How does a small helical protein grip a surface where greasy side chains lie among charged and polar ones? This site, on an addiction module antitoxin from Pseudomonadota, asks a binder to cover leucine, isoleucine and tyrosine while leaving their polar neighbors either a partner or access to water.

Target: MPHIIWRPNAREEARQIIDYISDRNLAAAAQLAELTEYVADRLADPPYVNRAGRVPDTREAIITPNYMLVYRVGTEVIEILAIKHTRQQYP

Starting minibinder, 66 residues: SNETDAERRARNQEIAQRYIGELREIVANGEPVSAATTIERSKILADIHPDAYIEFTSILFSKLGF

A model of the two together, with the target as the first chain:
Amino acid sequence: MPHIIWRPNAREEARQIIDYISDRNLAAAAQLAELTEYVADRLADPPYVNRAGRVPDTREAIITPNYMLVYRVGTEVIEILAIKHTRQQYP
Amino acid sequence: SNETDAERRARNQEIAQRYIGELREIVANGEPVSAATTIERSKILADIHPDAYIEFTSILFSKLGF
């Protein structure tokens, strides 16, 4: 069963997003923080897999309509590469 | 449990419809949301009904002004 790891930059991006939102809307930040960890912990168990990512070999999991995780599924590891706003251009 | 896949899907659909309907009423009435309740229900929907999870969180975060 693959275990889930966060790329260090992805973990820091999540912290920065939560901090940014906390300054403006504490209730929304609390909801996002809880749902981010919940979705991240369950990436190995569908149904969180919503769609192929824009980069080959990646997938996107919706946290909320405005935020998603970008992750890679390996045979032994699921690696969270980024957290992004759903309207954010990437790569 | 001896629940079939079809029965489980139907139960999950009913739960999702109830959670979304109750949230829509809170929004329509201009009432505040309960953080504990909405977090719990979001997590439940994430497990049982991904499409409803997206709809519920869309309504919730719009209500929160985010």

The binder meets the target with its second and third helices and its tail. Each round compares a variant with the parent sequence, the best design so far, and all mutations are in the binder. Structures and binding effects alike come from a model's assessment of the predicted interface, and none is measured.

Problem: What does T57F+G65Y do?

Solution: Computed binding drops sharply. Thr57, on the third helix, only grazes target Leu35, Thr64 and Pro65, while Gly65 in the tail brushes target Asn25. With two added rings the binder cannot be placed reliably, perhaps for lack of room.

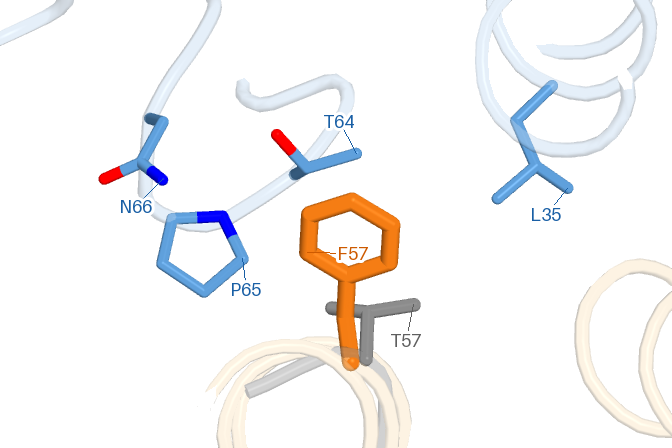
T57F, overlaid on the parent pose near target Leu35, Thr64 and Pro65, with the old side chain gray, the new one orange and target residues blue. Here and below, any dashes link polar atoms that lie close in one sampled model; the discussion ignores those that don't recur across predictions.

Problem: How does L60F fare?

Solution: The calculation disfavors it. Leu60, on the third helix, makes glancing contact with target Gln31. Phenylalanine leaves the binding mode uncertain, and its rigid ring may fit poorly beside that polar side chain.

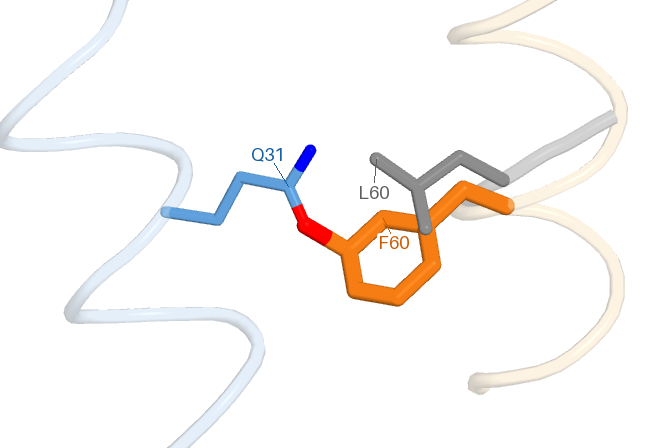
L60F beside target Gln31.

Problem: What happens with T57W?

Solution: Predicted binding is greatly reduced. Tryptophan replaces a small residue facing target Leu35, Thr64 and Pro65, and no dependable complex emerges. Light contact, it seems, need not mean a cavity waiting to be filled.

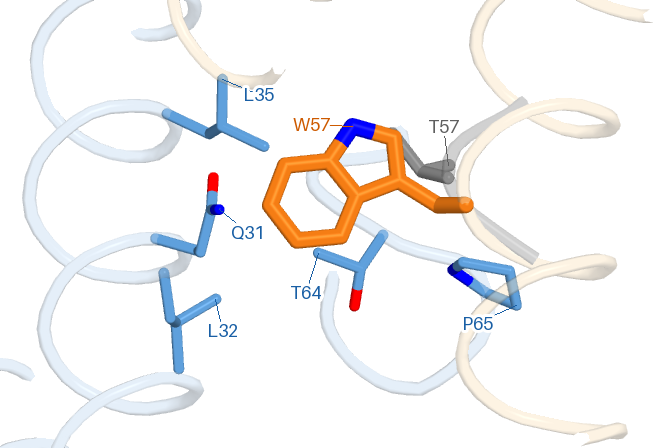
T57W overlaid on the parent pose, with target Leu35, Thr64 and Pro65.

Problem: How does K43L+T57Q compare?

Solution: The pair is predicted to weaken binding. Lys43, on the second helix, forms a salt bridge with target Glu34 and lies against target Tyr38, to which its backbone also hydrogen bonds. Leucine cannot keep the charge pair, but the variant's placement is unclear and either mutation could be responsible.

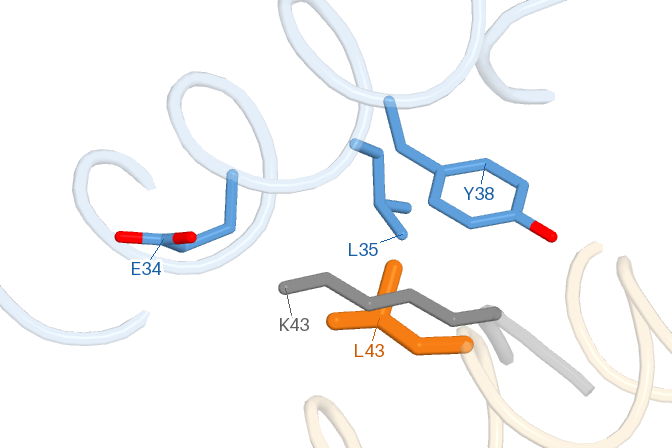
K43L with target Glu34, Leu35 and Tyr38.

Problem: What is the effect of G65Q?

Solution: It is strongly disfavored by the calculation. Gly65 sits lightly against target Asn25, and with glutamine the docking becomes doubtful. Glycine allows backbone angles that other residues resist, which may help position the neighboring binder residue Phe66.

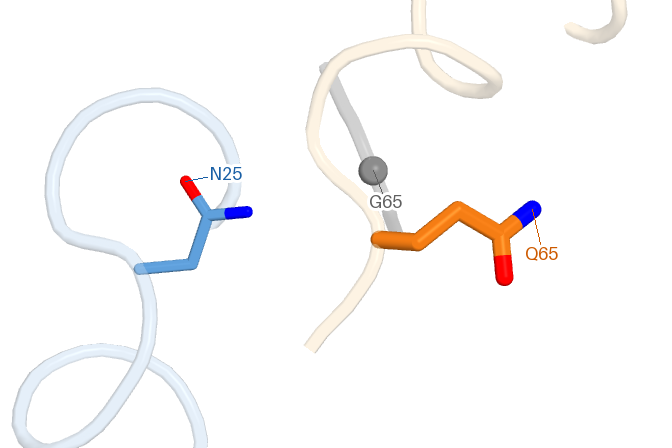
G65Q overlaid on the parent pose, beside target Asn25.

Problem: What comes of A35S?

Solution: Computed binding goes up substantially, and A35S joins the parent sequence. Ala35, on the second helix, skims target Gln31, and serine skims both Gln31 and Ala27 of the target. A hydroxyl may suit this edge, but such faint contacts do not explain so large a gain.

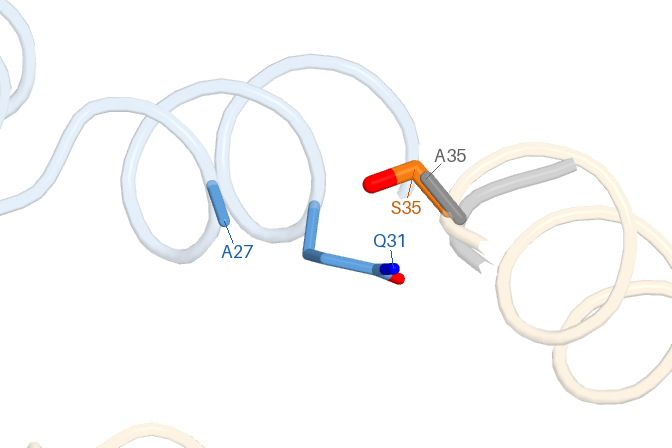
A35S with target Ala27 and Gln31.

Problem: Where does A46F+F56Y land?

Solution: Predicted binding is improved, and both mutations are carried forward. On the second helix, Ala46 rests only on target Tyr38, whereas Phe46 reaches target Tyr38, Val39, Arg42 and Pro47. Position 56, on the third helix, has no lasting target contact either way. Added nonpolar burial at 46 is a plausible cause, though this round does not separate the two.

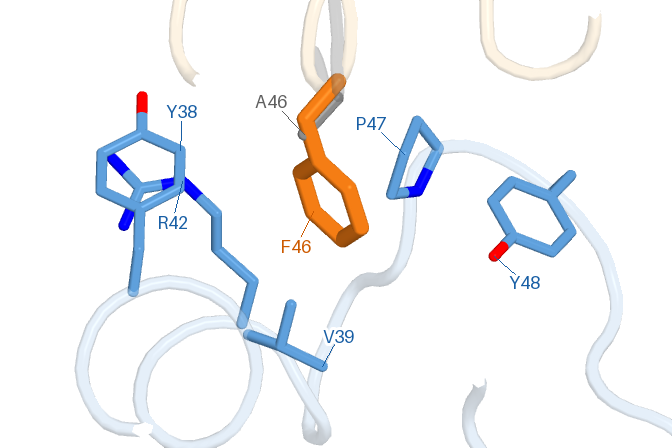
A46F among target Tyr38, Val39, Arg42, Pro47 and Tyr48.

Problem: What about D47P+P50A?

Solution: Computed binding falls steeply. Asp47, on the second helix, touches and hydrogen bonds to target Tyr38 and pairs with target Arg42, while Pro50, on the third, leans on target Tyr48. The variant has no trustworthy placement. Proline at 47 removes the carboxylate and may distort the helix, though P50A could contribute too.

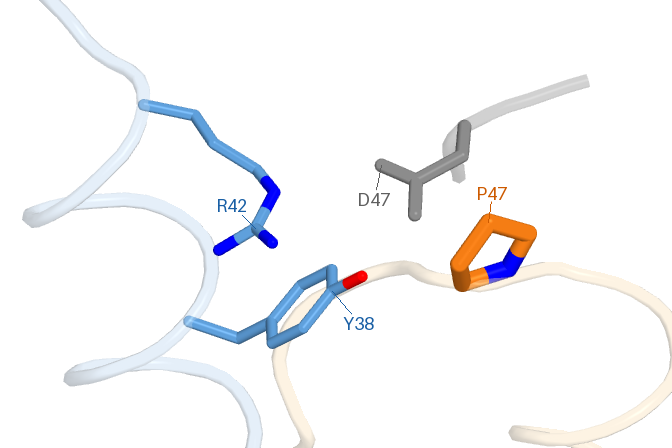
D47P overlaid on the parent pose, with target Tyr38 and Arg42.

Problem: What does E14A do?

Solution: Predicted binding is essentially unchanged, so the parent sequence stays. Neither glutamate nor alanine at this first-helix position makes sustained contact with the target.

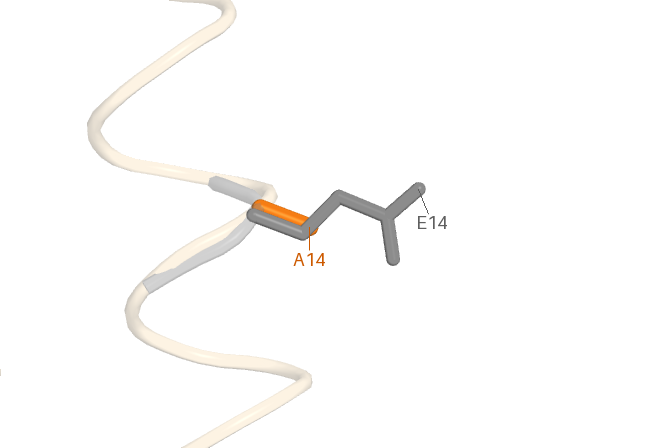
E14A, with no target residue near enough to draw.

Problem: How does Y53G fare?

Solution: It is predicted to weaken binding severely. Tyr53, on the third helix, lies against target Ile63 and hydrogen bonds to its backbone. Glycine offers neither ring nor hydroxyl and tends to loosen helices, which may be why the modelled complex becomes uncertain.

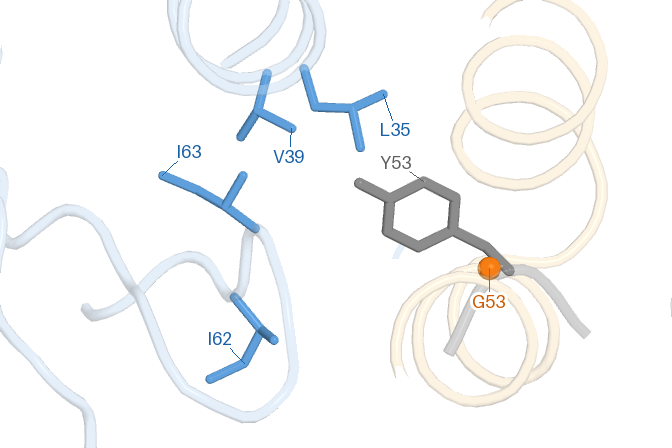
Y53G with target Leu35, Val39, Ile62 and Ile63.

Problem: What happens with I39Y+L64M?

Solution: The calculation heavily disfavors the pair. Ile39, on the second helix, contacts target Gln31 and Glu34. Leu64, on the third, covers target Ala27 and Ala28 and makes a backbone hydrogen bond to target Asn25. A bulkier ring or a floppier chain could spoil these fits, but there is no reliable structure to say which.

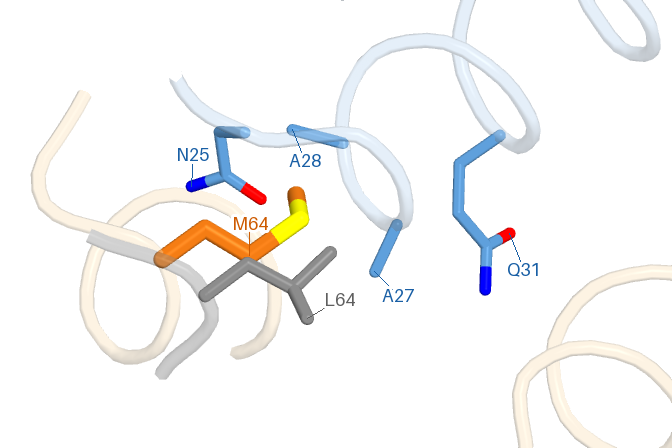
L64M overlaid on the parent pose, with target Asn25, Ala27, Ala28 and Gln31.

Problem: How does S42T+T57W compare?

Solution: Predicted binding is much reduced. Ser42, on the second helix, sits against target Leu35, which binder Thr57 also grazes. Enlarging both leaves the docking unresolved. Tryptophan was already costly alone, so this says little about threonine at 42.

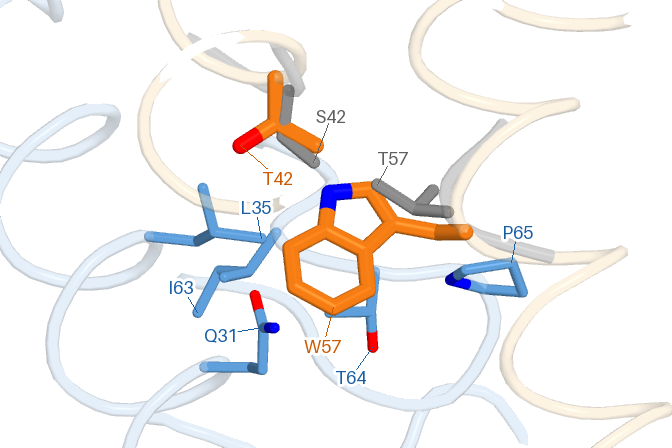
S42T+T57W overlaid on the parent pose, with target Leu35, Thr64 and Pro65.

Problem: What is the effect of K43V?

Solution: Computed binding holds about level, and the parent sequence keeps lysine. Valine loses the salt bridge to target Glu34 but stays against target Tyr38. Elsewhere, binder Phe61 gains target Leu35 and binder Phe66 gains target Arg24 and Asn25, while binder Leu64 leaves target Ala27. These shifts may offset the missing charge pair.

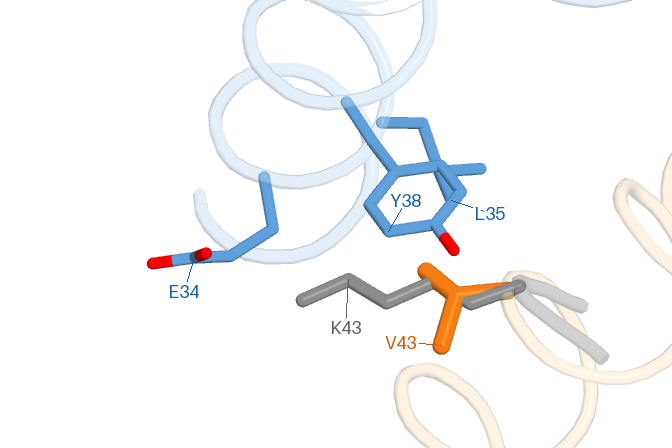
K43V with target Glu34, Leu35 and Tyr38.

Problem: What comes of Q17D?

Solution: It is favored by the calculation and enters the parent sequence. Position 17, on the first helix, has no persistent target contact before or after. Binder Phe61, Leu64 and Phe66 pick up target Leu35, Gln31 and Arg24 respectively, and Leu64 lets go of target Ala27. The effect appears indirect, and the contacts do not show how it arises.

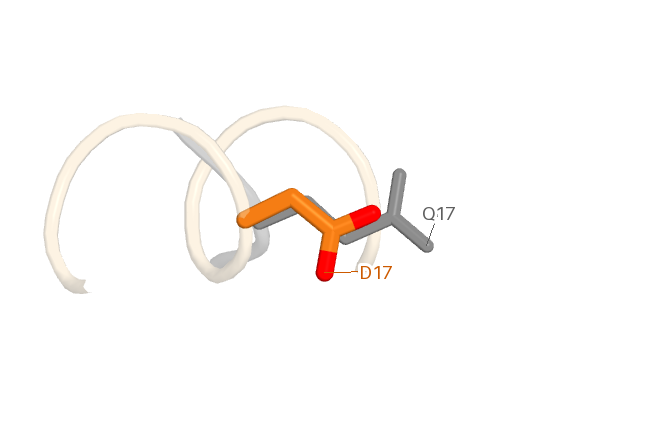
Q17D, with no target residue close enough to show.

Problem: Where does S34N land?

Solution: Predicted binding stays much the same, and the mutation is not kept. Ser34, in the loop before the second helix, just reaches target Gln31, and asparagine makes no regular contact. There was probably little to lose.

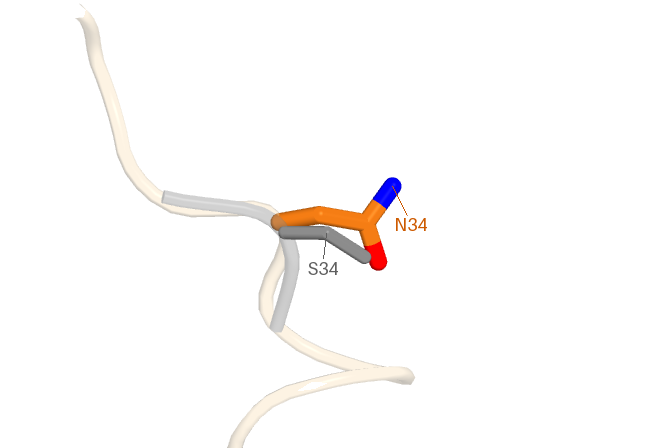
S34N, with no target residue within drawing range.

Problem: What does L64E do?

Solution: Computed binding goes down. Leu64 now rests on target Ala28 and Gln31, with its backbone hydrogen bonded to target Asn25. Glutamate retains only a faint touch on that asparagine. A carboxylate prefers water and is probably a poor cover for this patch.

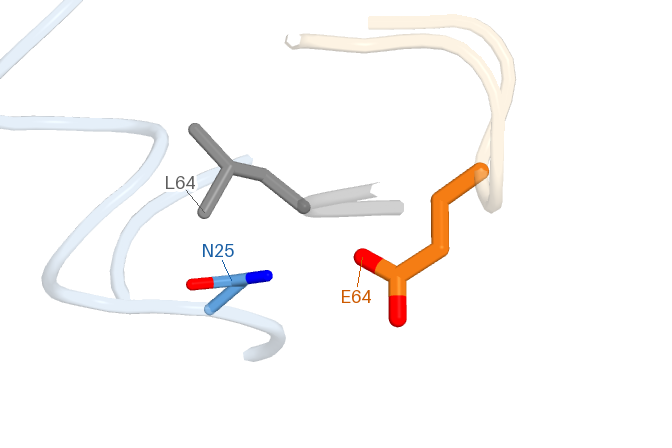
L64E beside target Asn25, with the parent binder overlaid on the new pose.

Problem: How does K43L fare on its own?

Solution: It is predicted to weaken binding greatly. Leucine stays against target Tyr38 but gives up the salt bridge to target Glu34, and binder Ser42 loses contact with target Leu35. Valine shed the same bridge at no clear cost, so charge alone is an unlikely explanation. Side-chain shape may matter, as may the parent sequence now carrying Q17D.

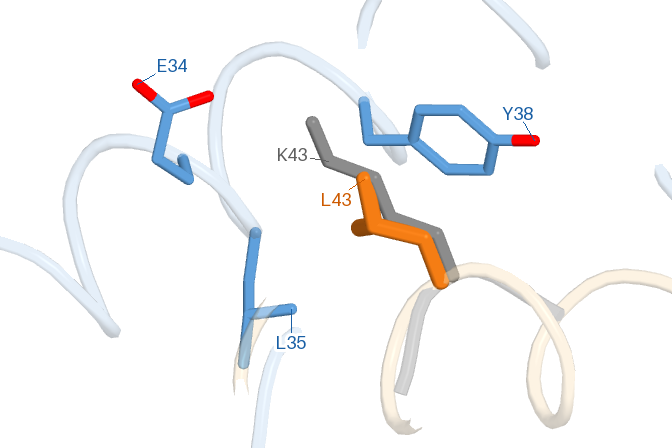
K43L alongside target Glu34, Leu35 and Tyr38.

Problem: What happens with D47G+F66V?

Solution: Computed binding plunges. Glycine removes the side chain that engages target Tyr38 and Arg42. Valine shrinks the tail's Phe66, which spreads over target Ile21, Arg24, Asn25 and Ala28 and makes a backbone hydrogen bond to target Asn66. No convincing complex results, and the blame cannot be divided.

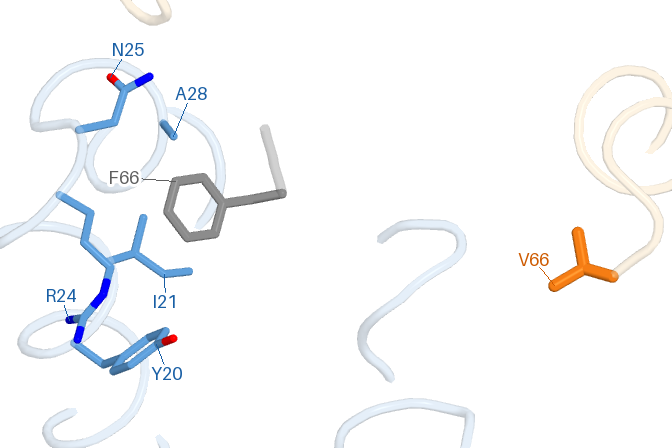
F66V overlaid on the parent pose, with target Ile21, Arg24, Asn25 and Ala28.

Problem: What about Y53I?

Solution: The calculation strongly disfavors it. Isoleucine is hydrophobic but cannot reproduce tyrosine's hydrogen bond to the backbone of target Ile63, and the binder's position becomes uncertain. Together with Y53G, this suggests that the site needs tyrosine's ring, its hydroxyl or both.

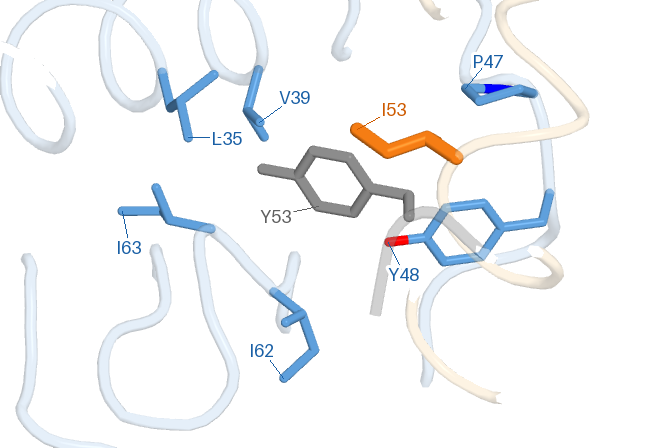
Y53I overlaid on the parent pose, with target Val39, Ile62 and Ile63.

The best design overall carries Q17D+A35S+A46F+F56Y. Its predicted binding is far better than that of the start, and its interface is modelled with confidence.

Best design: SNETDAERRARNQEIADRYIGELREIVANGEPVSSATTIERSKILFDIHPDAYIEYTSILFSKLGF

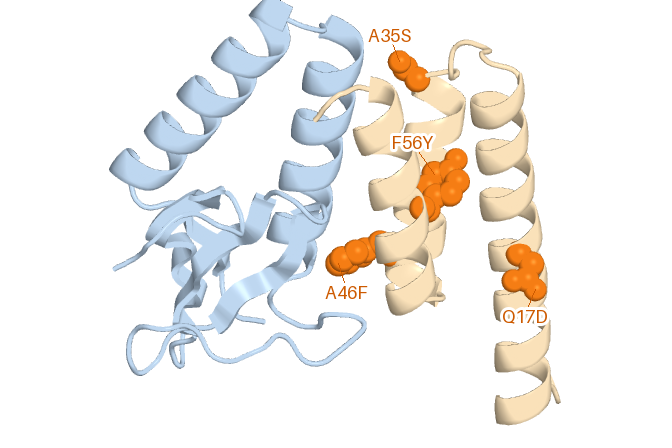
The whole complex, with the target pale blue, the binder pale orange and side chains that differ from the start as orange spheres.

The predictions favor a binder that lays large nonpolar side chains along this target. Phe46 covers target Tyr38, Val39, Arg42 and Pro47, and Phe61 covers target Gln31, Leu32, Leu35 and Thr64. Binder Leu64 and Phe66 share the region around target Ala28. Smaller binder residues fill in, with Ile39 on target Gln31 and Glu34, Ser42 on target Leu35, Pro50 on target Pro47 and Tyr48, and Ile54 on target Ile62.

The favored design also supplies polar partners: tyrosine at 53 for the backbone of target Ile63, aspartate at 47 for target Tyr38 and Arg42, and threonine at 38 for target Gln31. Lysine at 43 pairs with target Glu34, although valine is tolerated in the one background tried. Serine at 35 and aspartate at 17 are preferred for reasons the contacts leave open.

In the binder, the calculations argue against large rings at 57, phenylalanine at 60, leucine at 43, glutamate at 64, and replacing Tyr53 or Gly65. Changes to Ile39, Asp47, Pro50 and Phe66 also look risky, though they were tried only in double mutants.